# Binding the strand edge of an Owenweeksia thioesterase

The target, a putative thioesterase from Owenweeksia hongkongensis: MTAKHSISFTVRDSEIDDMGHVNNVVYLKWVQDVAISHWYSVAEPDDLENYKWVVRRHELDYLKAAMPNDIITATTWIESLEGVSSIRMVEIKRGDTILAKAKTTWIMLDAKTGRPARVTQKMQDSFLI

The starting design, an 83-residue minibinder: MKLKKKLSKYYKGDEDLSKEDIETIIKILKENKKNVNPKAKEPIHIYPGPPTLGPDKKPKDYIPILANQIEEVIKIFEEVLKE

The two are predicted to dock like this:
Amino acid sequence: MTAKHSISFTVRDSEIDDMGHVNNVVYLKWVQDVAISHWYSVAEPDDLENYKWVVRRHELDYLKAAMPNDIITATTWIESLEGVSSIRMVEIKRGDTILAKAKTTWIMLDAKTGRPARVTQKMQDSFLI
Amino acid sequence: MKLKKKLSKYYKGDEDLSKEDIETIIKILKENKKNVNPKAKEPIHIYPGPPTLGPDKKPKDYIPILANQIEEVIKIFEEVLKE
């Protein structure tokens, strides 16, 4: 059973493009926002100091437009967390309607050396339960 | 003063919430009330606007709310708007 993490917020006017809906790049921002929120909600203080994550790959499916004043809920969970990487899933919703789905491959780095670092058993226990 | 105490149970952010922030949070709560599994055990982190997050910026100024708390919190925030 994988713990899910959610954030919820409204669309800002600055995120609306000339076509009257949310710019597609903003969905990527939201994908990263919920991932960062999840990391800070689970990570130990030492982990925050010692490790950083970088994105290797985003895969986004844009299904429906987000509109001004929409209330957005982004939900994320970890599909796999092993070796030096994680596969993170995100669903971006308006109510029951899925607006976008993402699969992001993250690589964990040692913050001091910048080299890939192996995820610990403690991290696996924290994120996959 | 009395209203500030009511909010402090749920909102622990650094900045005081404006009237607009409180109105936005109520809207978000009402929408989430319609759509969440009432038995969900994970809280939803509610922000008045999109969070400003980054590698160096710990999330703050949000309200972690369990699904079964949503109705109670709506009532409290609506009371705060009256005064």

The site centers on the target's strand from H5 to T10, with I71 and T73 on one side and a helix bearing K29, D33, I36 and Y40 on the other. The binder pairs its own strand with the target's, flanking it with its second helix and a long loop. All structures and binding effects described here are computed, not measured.

Each step mutates the baseline, the best design so far. Mutated residues belong to the binder, and the partners they touch belong to the target.

## The second helix and the loop

The first step is I28Y/N32L. I28 rests against the target's S8, F9, T10 and I71, while N32 hydrogen-bonds to S8 and T73. The calculation strongly disfavors the pair and finds no reliable binding mode. Tyrosine may crowd the surface and leucine cannot hydrogen-bond through its side chain, so either could be responsible.

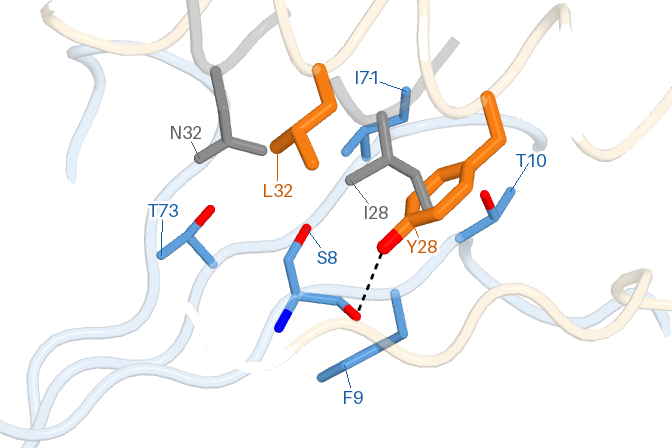
I28Y/N32L beside S8, F9, T10, I71 and T73, with old side chains gray, new ones orange and target residues blue. The close-ups each come from a single predicted structure, whose polar contacts are dashed; some don't hold up in repeat predictions, and the text doesn't count them.

E42D/P50I changes a glutamate that grazes K4 and a proline that lies against R12, hydrogen-bonding to it through the backbone. The variant comes out behind in the prediction. Its placement is uncertain, so contacts cannot explain why.

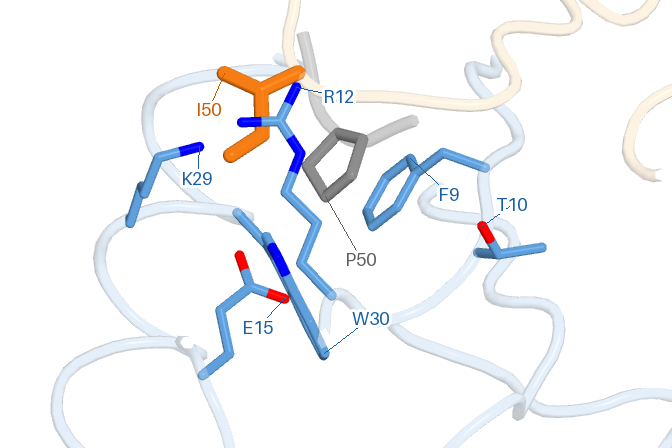
P50I, overlaid on the baseline pose, near the target's F9, R12 and E15.

P51D/P59D replaces two loop prolines. P51 contacts F9 and D33 and makes a backbone hydrogen bond to K29, while P59 leans on Y40. Predicted binding is much weaker, with no dependable docked structure. Aspartates probably suit these aromatic neighbors poorly, and D51 could be repelled by the target's D33.

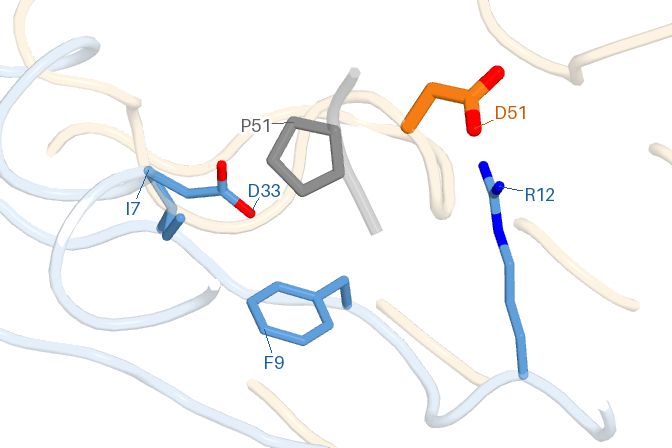
P51D, overlaid on the baseline pose, among the target's I7, F9, R12 and D33.

G49L adds a side chain where glycine only brushes F9. It underperforms in silico. Leucine reaches R12, but the binder's I44 leaves S6 and its P51 leaves F9, suggesting that the new contact disturbs the neighboring fit.

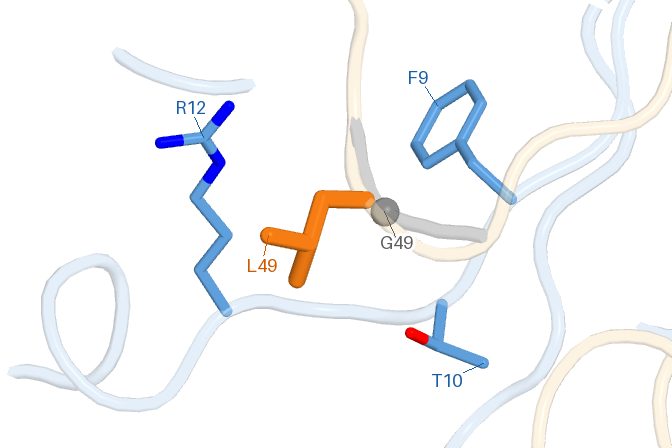
G49L beside the target's F9, T10 and R12.

## Along the target's helix

L53Y alters a loop leucine that sits against D33 and I36. Computed binding goes up sharply, and this variant becomes the baseline. Tyrosine keeps the I36 contact and hydrogen-bonds to D33, which likely suits a patch where a carboxylate adjoins a hydrophobic side chain. The binder's H45 also gains a hydrogen bond to S37 and P59 meets I36, although P55 loses its backbone bond to Y40.

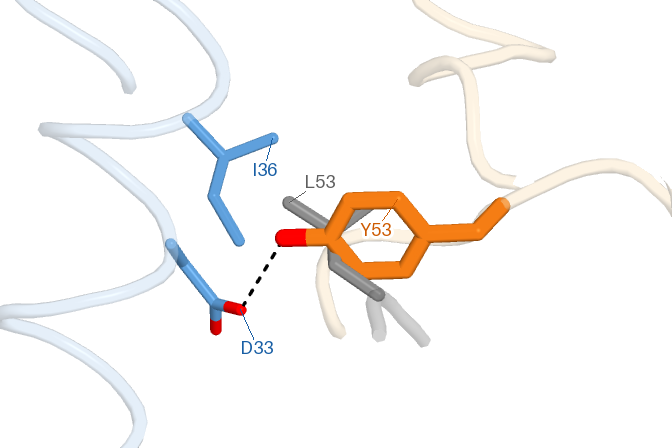
L53Y against the target's D33 and I36, with the old binder overlaid on the new pose.

N32D/H45F changes the asparagine bonded to S8 and T73, along with a strand histidine that touches H5 and I7, bonds to S37 and pairs its backbone with S6 and S8. The variant falls far behind in the prediction and cannot be placed reliably. Both mutations remove side-chain hydrogen-bond donors, but their effects cannot be separated.

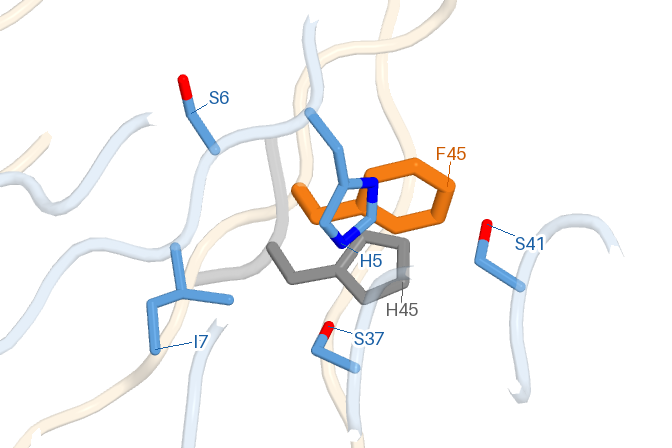
H45F, overlaid on the baseline pose, near the target's H5, I7 and S37.

P50Y/P51R puts large side chains in place of the prolines contacting R12 (P50) and F9 and D33 (P51). Computed binding drops steeply. Y50 only skims R12, and R51 finds no lasting partner. The bonds from Y53 to D33 and from H45 to S37 also vanish, as though the loop no longer seats properly.

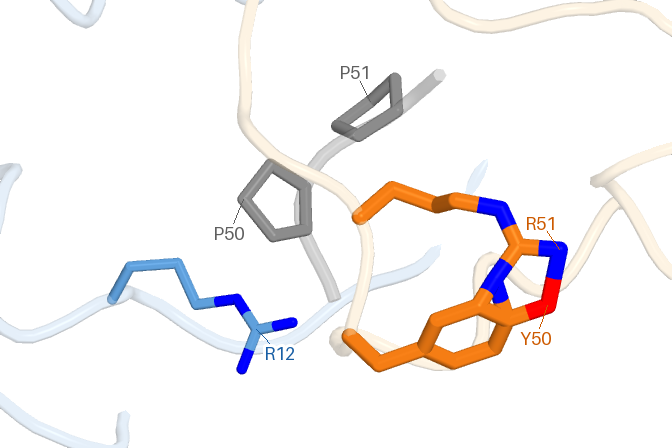
P50Y/P51R near the target's R12, with the old binder overlaid on the new pose.

## The rim of the site

N35H/E42R involves two marginal contacts: N35, on the second helix, grazes G95 and D96, and E42, in a loop, grazes K4. The calculation favors the pair, and both mutations are carried forward. H35 settles against G95 and D96 and hydrogen-bonds to D96, while R42 bonds to the backbone of S126 and I129. The binder's P48 adds a backbone bond to R12. Longer-reaching donors plausibly suit this rim, though neither mutation is tested alone.

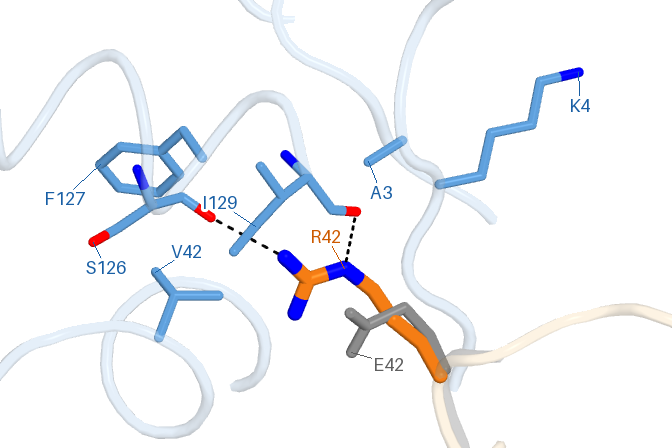
E42R near the target's A3, K4, S126 and I129.

K27A/I46Q changes a helix lysine that lies on I71 and a strand isoleucine with little contact beyond a brush with S8. It underperforms badly in silico, yielding no trustworthy complex. I46 might support the binder's own fold, but the contacts leave the cause open.

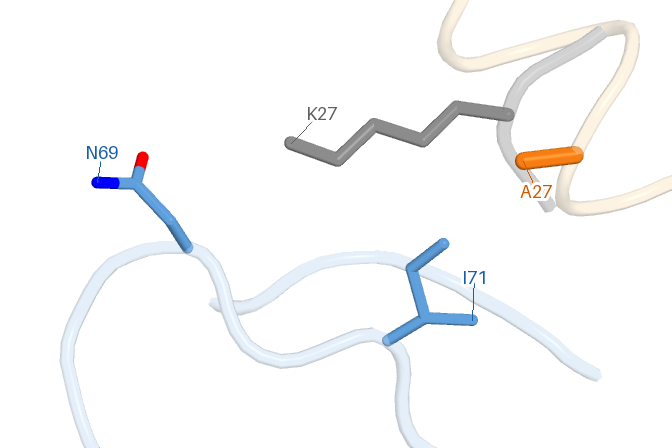
K27A beside the target's N69 and I71.

## The turn beside R12 and F9

P50M/P51V exchanges the prolines on R12 and on F9 and D33 for other hydrophobic residues. Predicted binding is far weaker. Both newcomers make only glancing contacts, the binder shifts, and N32 loses its hydrogen bonds to the S8 and T73 side chains. Hydrophobicity alone seems insufficient here.

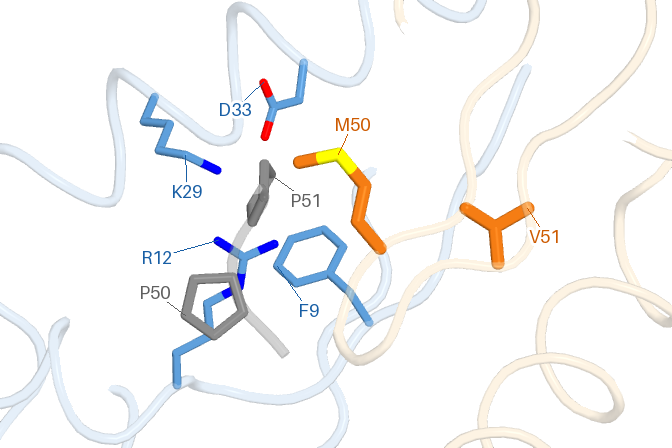
P50M/P51V near the target's F9, R12, K29 and D33, with the old binder overlaid on the new pose.

G49K/P50S changes the glycine that skims F9 and R12 and the proline resting on R12. This variant comes out ahead in the prediction and becomes the baseline. K49 lies along R12, while S50 contacts F9, hydrogen-bonds to R12 and E15, and pairs its backbone with T10. The binder's P48 trades its bond to R12 for backbone pairing with T10, and T24 also meets T10. Unlike proline, serine has a backbone NH, which may help extend the strand pairing, but the credit belongs to the mutations jointly.

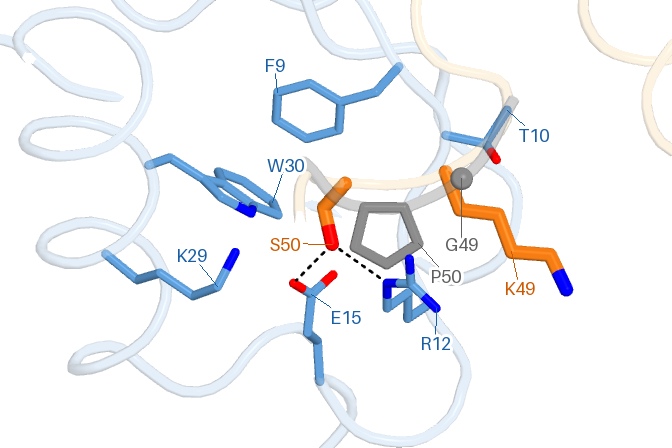
G49K/P50S among the target's F9, T10, R12 and E15.

P51F enlarges the proline that touches F9 and D33 and bonds through its backbone to K29. The calculation heavily disfavors it. Phenylalanine reaches I7, D33, I36 and S37 but gives up F9 and K29, while P48 and T24 lose T10. Proline's compact ring probably holds the turn in a shape that the substitutes do not.

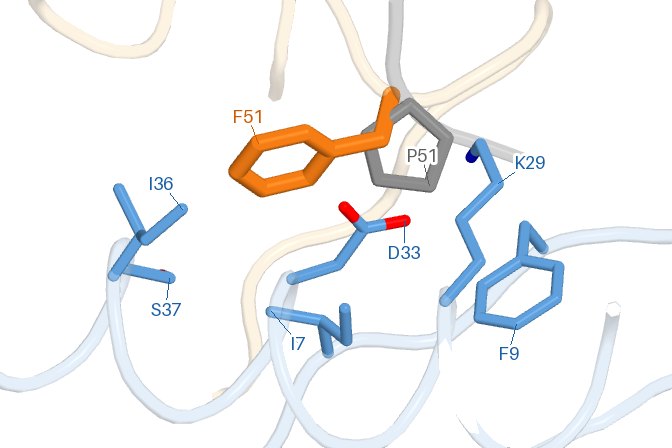
P51F among the target's I7, F9, K29, D33, I36 and S37.

## The loop at Y40

K58M removes the charge from a lysine lying against Y40. Computed binding goes down. Methionine still touches Y40, so the contacts offer no explanation, though lysine's charge may be useful near an aromatic ring.

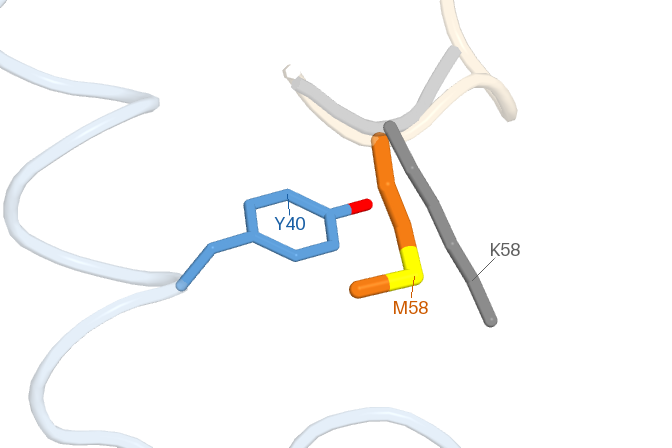
K58M beside the target's Y40.

K49T/K58G shortens the lysines resting on R12 and Y40. The pair underperforms in silico. T49 keeps the R12 contact and adds a hydrogen bond, but G58 scarcely reaches Y40, and Y53 moves its bond from the side chain of D33 to the backbone. Given the K58M result, losing K58 is a plausible contributor.

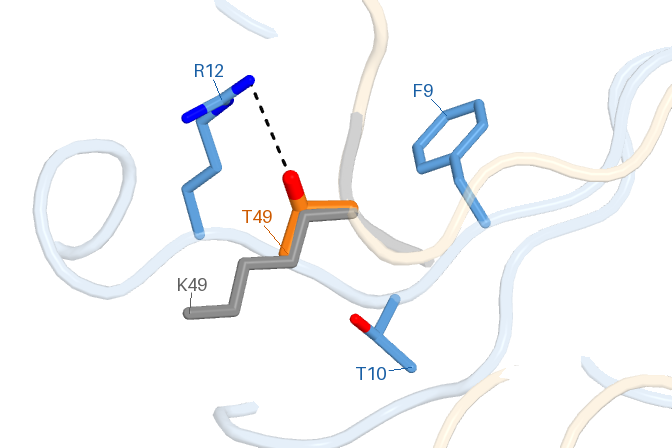
K49T beside the target's F9, T10 and R12.

## The I71 patch and the paired strand

I28K/E31K changes the isoleucine spanning S8, F9, T10 and I71 and a glutamate that also touches I71. Predicted binding is much weaker, and no convincing pose emerges. Burying a charge at position 28 may be costly, although the charge reversal at 31 could also matter.

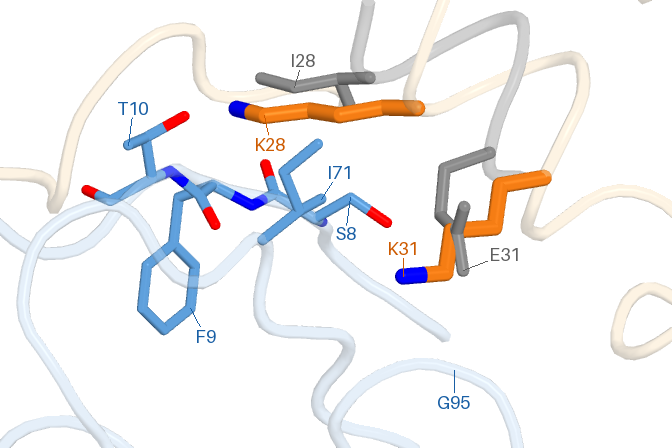
I28K/E31K facing the target's S8, F9, T10, I71 and G95.

N32T/S50Q replaces the asparagine bonded to S8 and T73 and the serine linking F9, T10, R12 and E15. It comes out behind in the prediction. T32 hardly reaches S8. Q50 touches R12 and bonds to the T10 backbone, but the side-chain bonds to R12 and E15 are gone, as is the pairing of P48 with T10. Both polar sites appear sensitive to side-chain length.

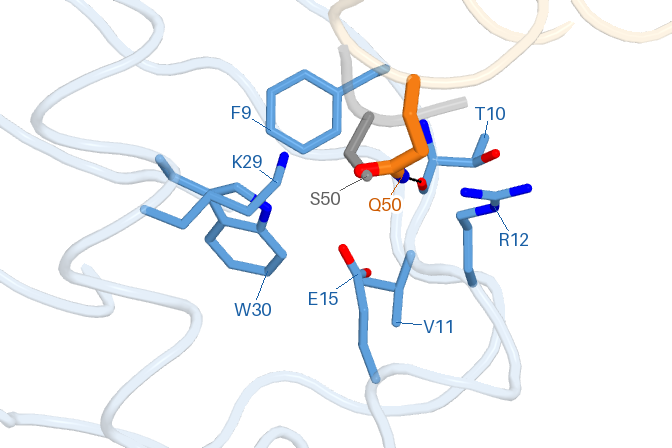
S50Q near the target's F9, T10, R12 and E15.

K27Y alters a lysine that now only grazes I71. Computed binding is essentially unchanged, and the baseline stays. Tyrosine covers T10 and I71, but T24 loses T10 and I28 loses S8, so gains and losses may cancel.

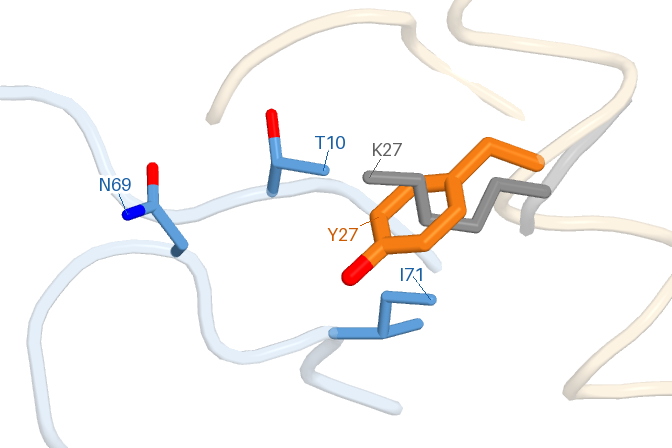
K27Y beside the target's T10, N69 and I71.

H45Y replaces the histidine that touches H5 and I7, pairs with S6 and S8, and bonds to S37. It performs about equally in silico and is not adopted. The packing and backbone pairing survive without the S37 bond, which suggests that bond is dispensable. It also hints that N32D was the more damaging half of N32D/H45F.

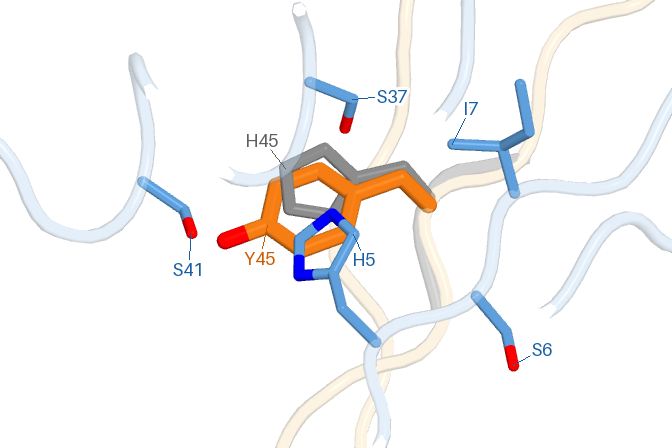
H45Y near the target's H5, S6, I7 and S37.

I46V/Y47F trims two strand residues: I46 brushes S8, while Y47 lies on I7 and pairs with S8. The calculation disfavors the pair. Their own contacts persist, but P48 loses its pairing with T10 and Y53 shifts its bond to the D33 backbone. The missing methyl or hydroxyl may have helped position the loop.

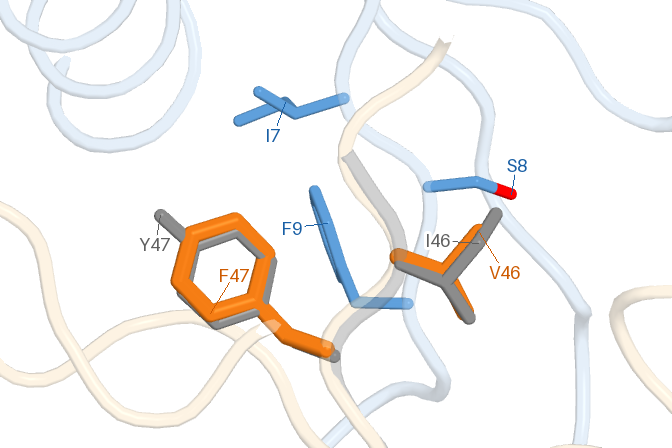
I46V/Y47F along the target's I7, S8 and F9.

## What the target wants from a binder

The best design carries N35H/E42R/G49K/P50S/L53Y, has a confidently modelled interface, and comes out far ahead of the start in the prediction: MKLKKKLSKYYKGDEDLSKEDIETIIKILKENKKHVNPKAKRPIHIYPKSPTYGPDKKPKDYIPILANQIEEVIKIFEEVLKE

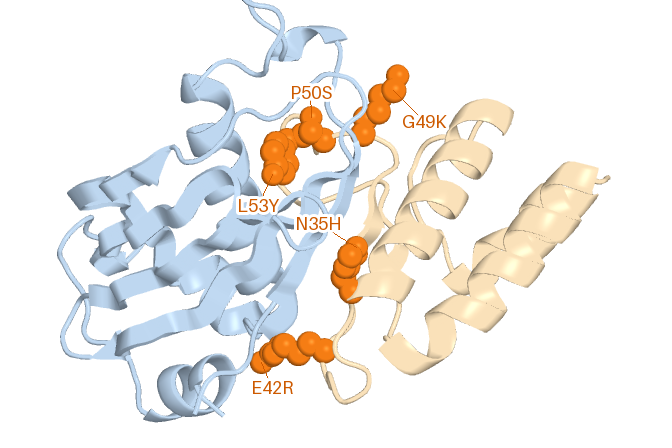
The final complex, with the target pale blue, the binder pale orange and the mutated side chains as orange spheres.

The predictions favor a binder whose backbone pairs with the target's S6, S8 and T10 through positions 45, 47, 48 and 50. On the binder's helix, they favor hydrophobic I28 against the target's strand and I71, with N32 bonding to S8 and T73. In the loop, they favor small, polar S50 (tested alongside K49) at R12 and E15, proline at 51 against F9, and lysine at 58 against Y40. The clearest single predicted gain is tyrosine at 53, which serves both D33 and I36. At the rim, the donors H35 and R42 are favored together, while positions 27 and 45 tolerate tyrosine without benefit.

The calculations argue against replacing P51, adding bulk at 50, or placing leucine at 49. Variants altering I28, N32 or I46 also fare poorly, though always with a second mutation. Throughout, an added contact is no assurance of stronger predicted binding when it displaces its neighbors.